User: The target is the sulfur carrier subunit of molybdopterin synthase from Actinomycetes, and the binder is an antibody Fv. Where does it sit?

Target: MQLTVRYFAGARAAAGRTEETAPAGRSLDELTTELAERHGERLAAVLRVASFLVDGVACHDRQVPLPAGATIDVLPPFAGG

Starting Fv: VH: EVQLQQSGAELVKAGASVKLSCPASGLDFTDYFIHWVKQRPEQGLEWIGRIFPYNGNIKFDPKFQGKATITADTSSNTAYLQLSSLTSEDTAVYYCARQGDSGLAYWGQGTTLTVSS VL: DIQMTQSSSSFSVSLGDRVTITCKATEDIEDNLAWYQQKPGSAPRLLISGASTLQTGVPSRFSGSGSGKDYTLSITSLQTEDVATYYCQQHFGAPWTFGGGTKLEIK

Predicted complex (target, then binder):
Amino acid sequence: MQLTVRYFAGARAAAGRTEETAPAGRSLDELTTELAERHGERLAAVLRVASFLVDGVACHDRQVPLPAGATIDVLPPFAGG
Amino acid sequence: EVQLQQSGAELVKAGASVKLSCPASGLDFTDYFIHWVKQRPEQGLEWIGRIFPYNGNIKFDPKFQGKATITADTSSNTAYLQLSSLTSEDTAVYYCARQGDSGLAYWGQGTTLTVSS
Amino acid sequence: DIQMTQSSSSFSVSLGDRVTITCKATEDIEDNLAWYQQKPGSAPRLLISGASTLQTGVPSRFSGSGSGKDYTLSITSLQTEDVATYYCQQHFGAPWTFGGGTKLEIK
């Protein structure tokens, strides 16, 4: 089952879209590297500092395989200095 | 501005190895994907692979597995392409290129490799 | 692996023409398509990425369109400096793949 990636705020601008699919069997690190490869340097920078929700739950372990069919929310840090 | 200043032309005997360099200036090398592209005389463009120096992630086109090795040295801002067991099929121009926002926005001038028998 | 096909290897064109170059992918690449221009002796130059995003410094007579598997580069009012070989390339996923190229030649 494919993953669904949803982009918020500056991540959406950097990716050039609100959502897309990605291949299953990824960790967050693998997924974010492949998304940065697809969309380029601006998204790469955002993904390095973003927070992630996996099916609505905060995920801090970037190495653990993502659940099949998961929805991943890309939340860049709140601008505020 | 960003410059990718590739190493000079190489003439190498078949069976040998060669290591091509792509030092970058005007950027923090760690933050960018560096790609290698092959172009044989009078032929099209062929993606070899790329490295993401931030995490060391490397991908190759399967046809270059065992032929090509891609590395990066972040302290010298240099990417490398090593080609092994050279044959006449390896005679080509080799480009390094950096991704922009998408696609390959910044290209080196190319290194011409000639493999002699 | 995703294969990219440019159906024409060359076109004979006249100055001022509208030129259309097509590119077909074997899979839906979700608009992750780039177009490059290459002149003899030079590295390729990125014209368009994301199917339709014109790169900085590229003349507005260039445009990209398409979706799914089928993509088009258009040049309105061809100029002499547009004589080159044009490549499409998918950046949807590794391995990245190029089309075979389309060379424009002045009649």
């Amino acid at each position: 089952m494919q993953l669904t990636v949803r982009y918020f705020a500056g991540a959406r601008a950097a990716a050039g879209r609100t959502e897309e699919t990605a291949p299953a069997g990824r960790s967050l690190d693998e997924l974010t590297t492949e998304l940065a490869e697809r969309h380029g340097e601006r998204l790469a920078a955002v993904l390095r500092v973003a927070s992630f929700l996996v099916d609505g739950v905060a995920c801090h372990d970037r190495q653990v395989p993502l659940p099949a069919g998961a929805t991943i929310d890309v939340l860049p840090p709140f601008a505020g200095g | 501005e960003v410059q990718l200043q590739q190493s000079g032309a190489e003439l190498v005997k078949a069976g040998a190895s060669v290591k091509l360099s792509c030092p970058a200036s005007g950027l923090d090398f760690t933050d960018y994907f560096i790609h290698w592209v092959k172009q044989r005389p009078e032929q099209g463009l062929e993606w070899i692979g790329r490295i993401f120096p931030y995490n060391g992630n490397i991908k190759f086109d399967p046809k270059f597995q065992g032929k090509a090795t891609i590395t990066a040295d972040t302290s010298s801002n240099t990417a490398y392409l090593q080609l092994s067991s050279l044959t006449s099929e390896d005679t080509a121009v080799y480009y390094c290129a950096r991704q922009g926002d998408s696609g390959l926005a910044y290209w080196g001038q190319g290194t011409t490799l000639t493999v002699s028998s | 692996d995703i294969q990219m096909t440019q159906s024409s290897s060359s076109f004979s064109v006249s100055l001022g023409d509208r030129v259309t170059i097509t590119c077909k992918a074997t899979e839906d690449i979700e608009d992750n398509l780039a177009w490059y221009q290459q002149k003899p002796g030079s590295a390729p130059r990125l014209l368009i990425s994301g199917a339709s995003t014109l790169q900085t410094g590229v003349p507005s007579r260039f445009s990209g369109s398409g979706s799914g598997k089928d993509y088009t580069l258009s040049i309105t009012s061809l100029q002499t400096e547009d004589v080159a070989t044009y490549y499409c390339q998918q950046h949807f996923g590794a391995p990245w793949t190029f089309g075979g190229g389309t060379k424009l030649e002045i009649k």

Advisor: It covers a mostly helical, highly charged patch running from Thr33 to Arg42, flanked by Arg17, Glu20 and Arg48. Every structure and outcome here reflects a computer model's judgment, not an experiment. Binder residues are marked HC (heavy chain) or LC (light chain) and numbered sequentially along each chain; unmarked residues are the target's.

User: What happens with HC A105D and LC N32L?

Advisor: The design ranks lower than the start, which remains the incumbent. LC Leu32 keeps the asparagine's contact with Arg38 and adds His39. HC position 105 stays off the target, yet nearby HC Arg98 loses its salt bridge to Glu41, so the new charge may disturb CDR-H3.

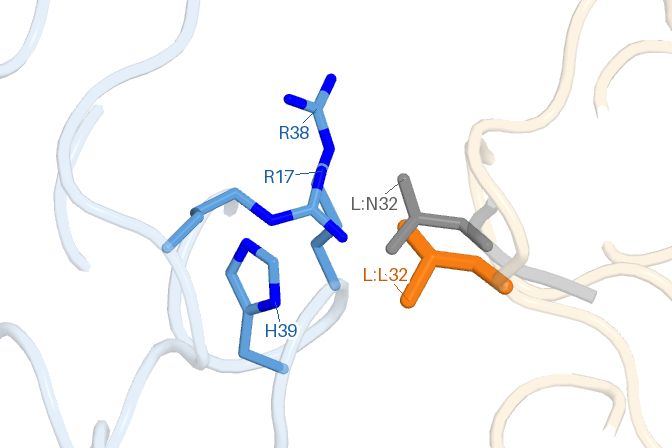
LC N32L near Arg17, Arg38 and His39, with the old side chain gray, the new orange and target residues blue. Throughout, dashed lines are the polar contacts of just the one model drawn; the discussion ignores those that don't recur across predictions.

User: And HC D101N with LC G93S?

Advisor: This is a predicted loss. In CDR-H3, neutral HC Asn101 keeps the backbone hydrogen bond to Gly40 but gives up the aspartate's salt bridge to Arg42, which may outweigh any relief from repulsion by Glu41. LC position 93 loses only a faint contact with Glu37.

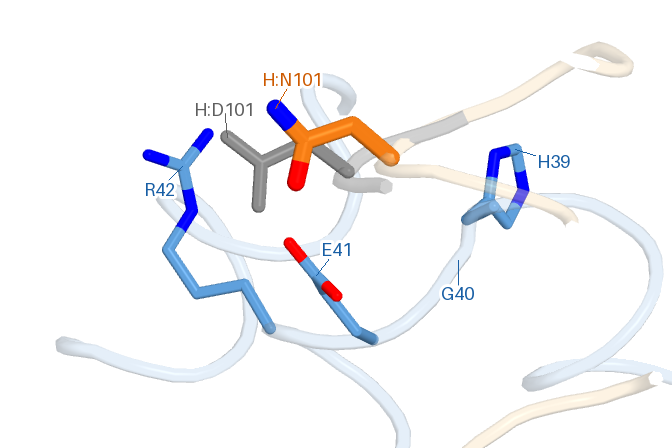
HC D101N beside Gly40, Glu41 and Arg42.

User: How about LC E30D and LC A94S?

Advisor: The modelled interface improves, making this the incumbent. In CDR-L1, LC Glu30 meets Arg17 through a backbone hydrogen bond, whereas the shorter aspartate forms a salt bridge, though still near Glu20's like charge. LC position 94 grazes Glu37 either way. The bridge is a plausible cause, but neither substitution is tested alone.

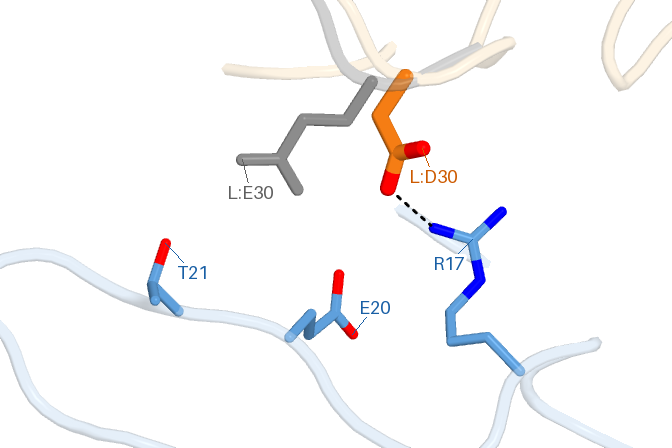
LC E30D with Arg17 and Glu20.

User: What do HC R50Y and HC Y54L do?

Advisor: They bring a large predicted loss, with no reliable placement of the antibody. In the incumbent's CDR-H2, HC Arg50 pairs with Glu37 and HC Tyr54 rests against Arg48. Removing that positive charge, that ring or both could be responsible.

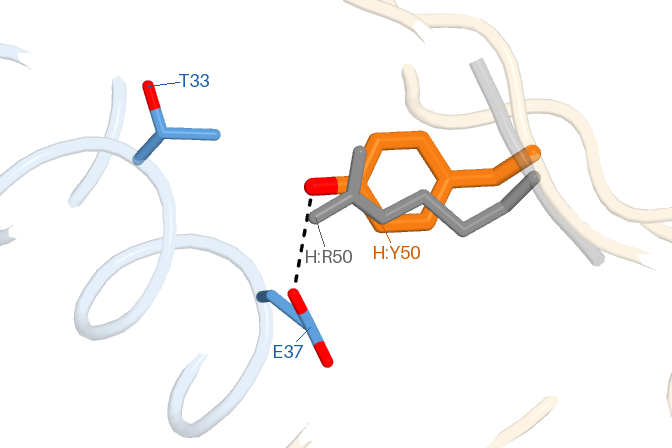
HC R50Y with Thr33 and Glu37.

User: And HC F52G plus HC D101S?

Advisor: This design ranks far lower. HC Ser101 cannot keep the salt bridge to Arg42, and glycine removes a ring that lightly touches Thr33, Ala44 and Arg48. The antibody shifts, and HC Asn55 and HC Asn57 leave Thr33, suggesting that HC Phe52 may support its loop.

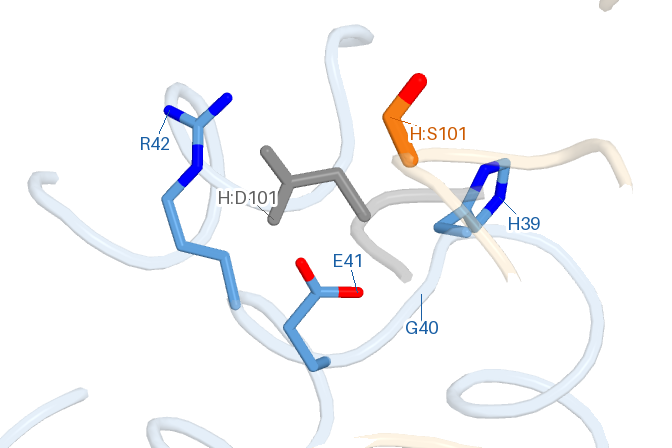
HC D101S beside Gly40, Glu41 and Arg42.

User: What about HC N55R with LC D30Q?

Advisor: The pair underperforms in silico. HC Arg55 still hydrogen-bonds to Thr33 and adds Thr32 and a salt bridge to Asp29, but approaches the positive Arg62. Neutral LC Gln30 forfeits the salt bridge to Arg17. Those costs may outweigh the new bonds.

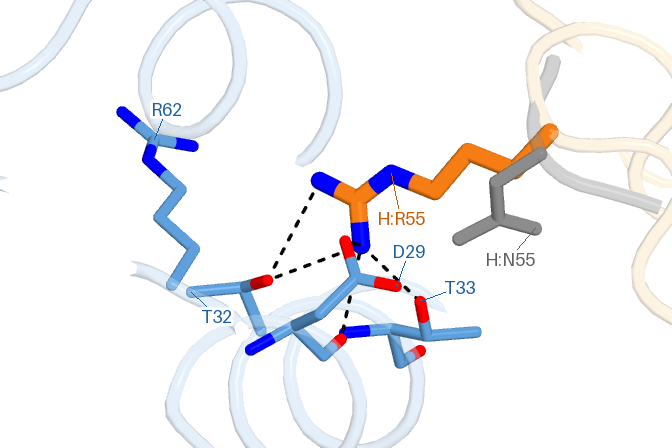
HC N55R among Asp29, Thr32, Thr33 and Arg62.

User: How do HC F33M and HC S102G fare?

Advisor: They yield a predicted gain and join the incumbent. In CDR-H1, HC Met33 covers Thr33, Ala36 and Glu37, as the phenylalanine does. HC position 102 remains marginal, but neighbouring HC Asp101 trades its Gly40 bond for hydrogen bonds to the backbone of Glu41 and Arg42. Glycine may let CDR-H3 settle differently, or flexible methionine may fit the helix better.

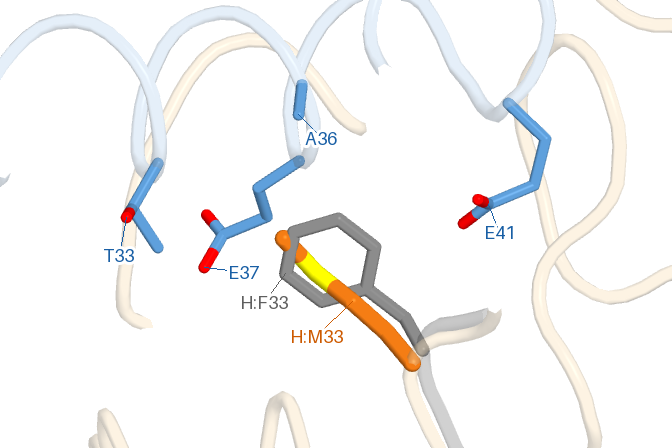
HC F33M against Thr33, Ala36 and Glu37.

User: And LC N32F with LC F92Y?

Advisor: The ranking is about level, so the incumbent stays. LC Phe32 extends beyond Arg38 to Arg17 and His39, while LC Asp30 loses its backbone bond to Arg17. In CDR-L3, LC Tyr92 holds Arg38 just as phenylalanine does.

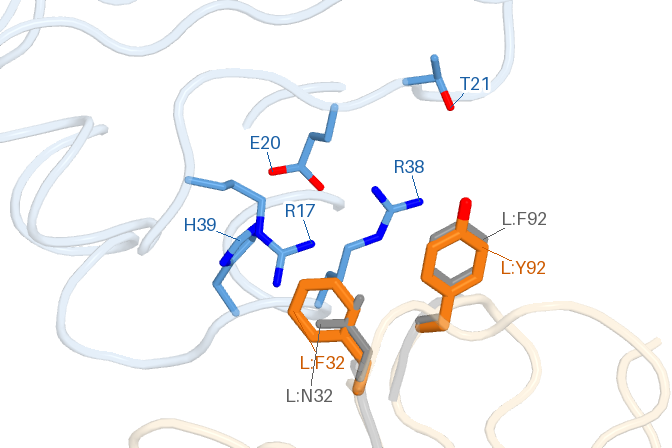
LC N32F and LC F92Y near Arg17, Arg38 and His39.

User: What if LC N32F comes with LC S52T?

Advisor: No real change is predicted. The ring makes the same wider contact, and LC position 52 is off the interface with either residue. HC Asp101 loses its hydrogen bond to Glu41, possibly offsetting the added packing.

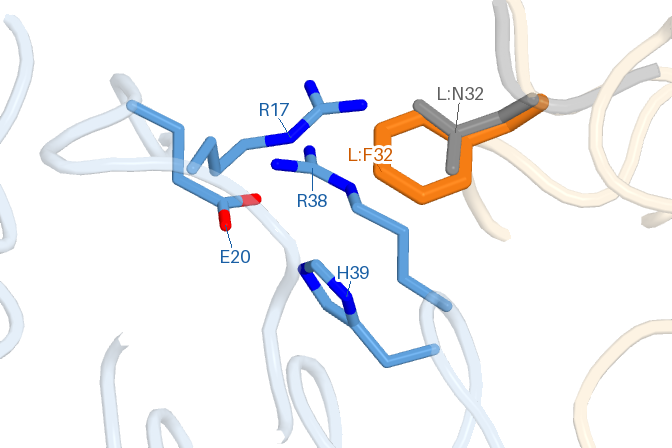
LC N32F with Arg17, Arg38 and His39.

User: What about HC D101Q and LC H91E?

Advisor: The modelled interface deteriorates sharply, leaving the antibody's position uncertain. The residues replaced both bond to target backbone: HC Asp101 at Glu41 and Arg42, LC His91 at Arg38. Glutamine may be too long, and glutamate adds negative charge near an acidic helix.

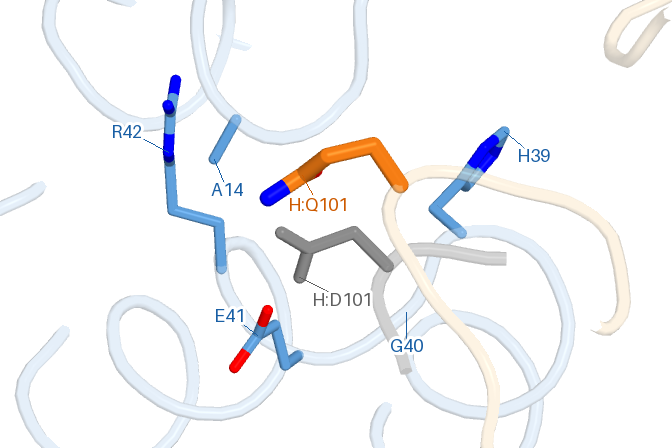
HC D101Q near Gly40, Glu41 and Arg42.

User: And HC I34M with LC N32F?

Advisor: This performs much like the incumbent and is not kept. HC position 34 makes no lasting target contact with either residue. LC Phe32 again spans Arg17, Arg38 and His39, so across its pairings the ring looks tolerated but unrewarded.

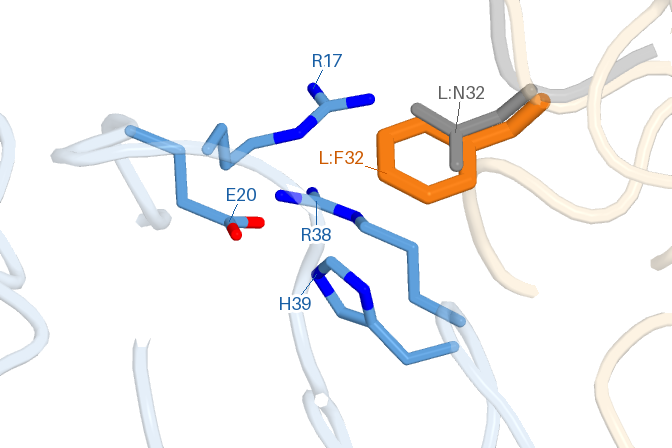
LC N32F beside Arg17, Arg38 and His39.

User: What follows from LC D31G and LC F92Y?

Advisor: The prediction is essentially unchanged, as is the incumbent. LC position 31 does not engage the target before or after. LC Tyr92 preserves the packing and backbone bond with Arg38, so its hydroxyl appears to add little.

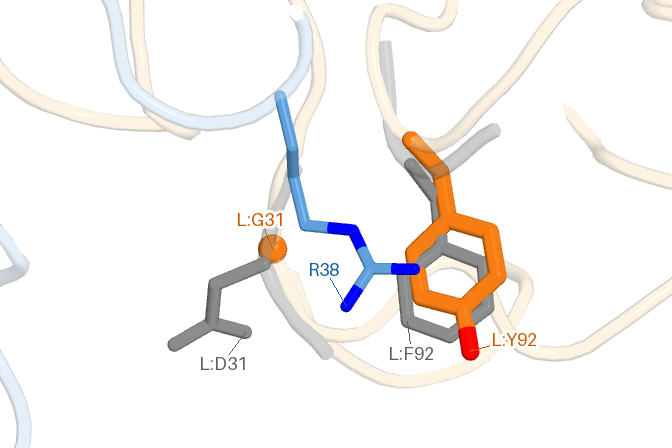
LC F92Y and LC D31G, shown with Arg38.

User: How about HC G102Q and LC W96V?

Advisor: They are predicted to impair binding severely. LC Trp96 lies against Glu37 and hydrogen-bonds to it, whereas small, nonpolar valine scarcely reaches it. The incumbent's bond from LC Ser94 to Glu37 also disappears. HC Gln102 only skims His39, though its bulk may disturb HC Asp101, which reverts to bonding Gly40.

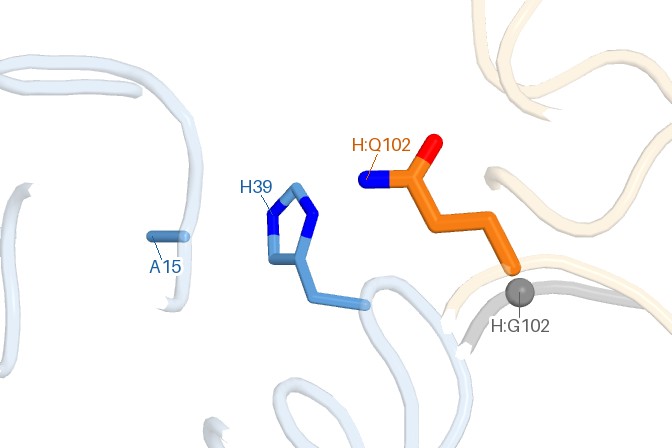
HC G102Q near Ala15 and His39.

User: And LC H91S with LC S94P?

Advisor: The design ranks lower. LC Ser91 loses the histidine's bond to the Arg38 backbone, probably being too short, and LC Pro94 has no donor to replace the serine's bond to Glu37.

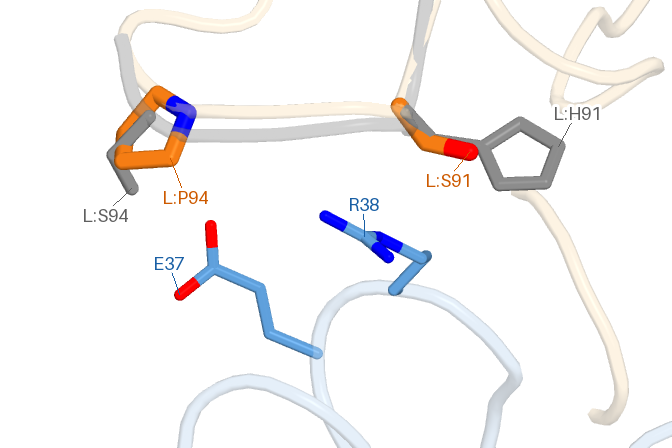
LC H91S and LC S94P with Glu37 and Arg38.

User: What do HC F52D and HC Y54F do?

Advisor: The result is a large predicted loss, which the contacts explain poorly. HC Phe54 still lies against Arg48, and HC Asp52 brushes Thr33 and Arg48 as the phenylalanine does. Both designs lacking HC Phe52 fall steeply, hinting that its bulk matters, although each carries another substitution.

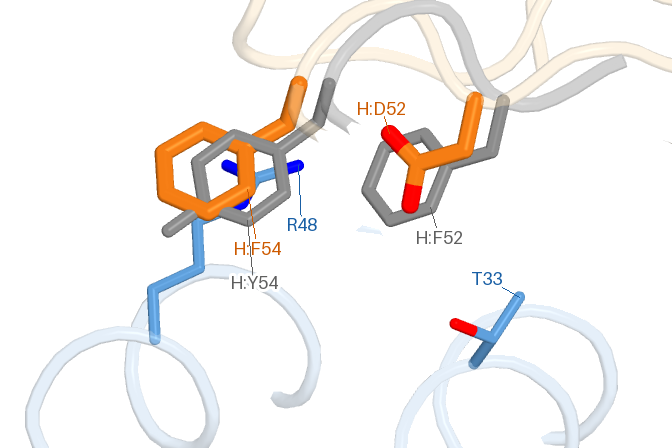
HC F52D and HC Y54F near Thr33 and Arg48.

User: And LC N32D with LC S94M?

Advisor: This underperforms badly in silico. LC Asp32 gains salt bridges to Arg17 and Arg38, but LC Asp30 and LC Phe92 lose their backbone bonds to those arginines. LC Met94 touches Glu37 without the serine's hydrogen bond. The new charge pairs apparently cannot make up for these changes.

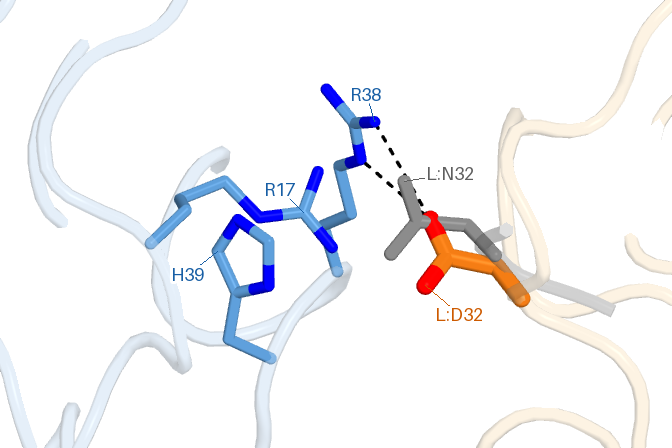
LC N32D with Arg17, Arg38 and His39.

User: Which design is best overall?

Advisor: The one carrying LC E30D, LC A94S, HC F33M and HC S102G ranks highest, above the start, with a confidently modelled interface.

Final Fv: VH: EVQLQQSGAELVKAGASVKLSCPASGLDFTDYMIHWVKQRPEQGLEWIGRIFPYNGNIKFDPKFQGKATITADTSSNTAYLQLSSLTSEDTAVYYCARQGDGGLAYWGQGTTLTVSS VL: DIQMTQSSSSFSVSLGDRVTITCKATEDIDDNLAWYQQKPGSAPRLLISGASTLQTGVPSRFSGSGSGKDYTLSITSLQTEDVATYYCQQHFGSPWTFGGGTKLEIK

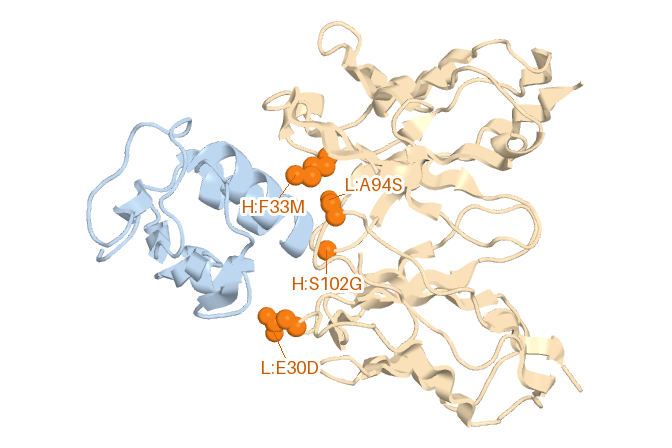
The final complex, with the target pale blue, the binder pale orange and side chains that differ from the start as orange spheres.

User: So what does this target want from a binder?

Advisor: The predictions favor surrounding Glu37 with a positive charge at HC Arg50 and hydrogen-bond donors at LC Ser94 and LC Trp96, with HC Met33 against the helix. Around Arg38, they favor LC His91 and a phenylalanine or tyrosine at LC position 92. Short acids suit the flanks, LC Asp30 by Arg17 and HC Asp101 by Arg42, the latter next to a glycine. Aromatic rings at HC positions 52 and 54 appear worth keeping near Arg48.

They disfavor neutralizing those acids, stripping donors from around Glu37, and adding charges that come at the expense of existing bonds. A larger ring at LC position 32 brings no predicted benefit. Because the substitutions come in pairs, each single-position preference remains an inference.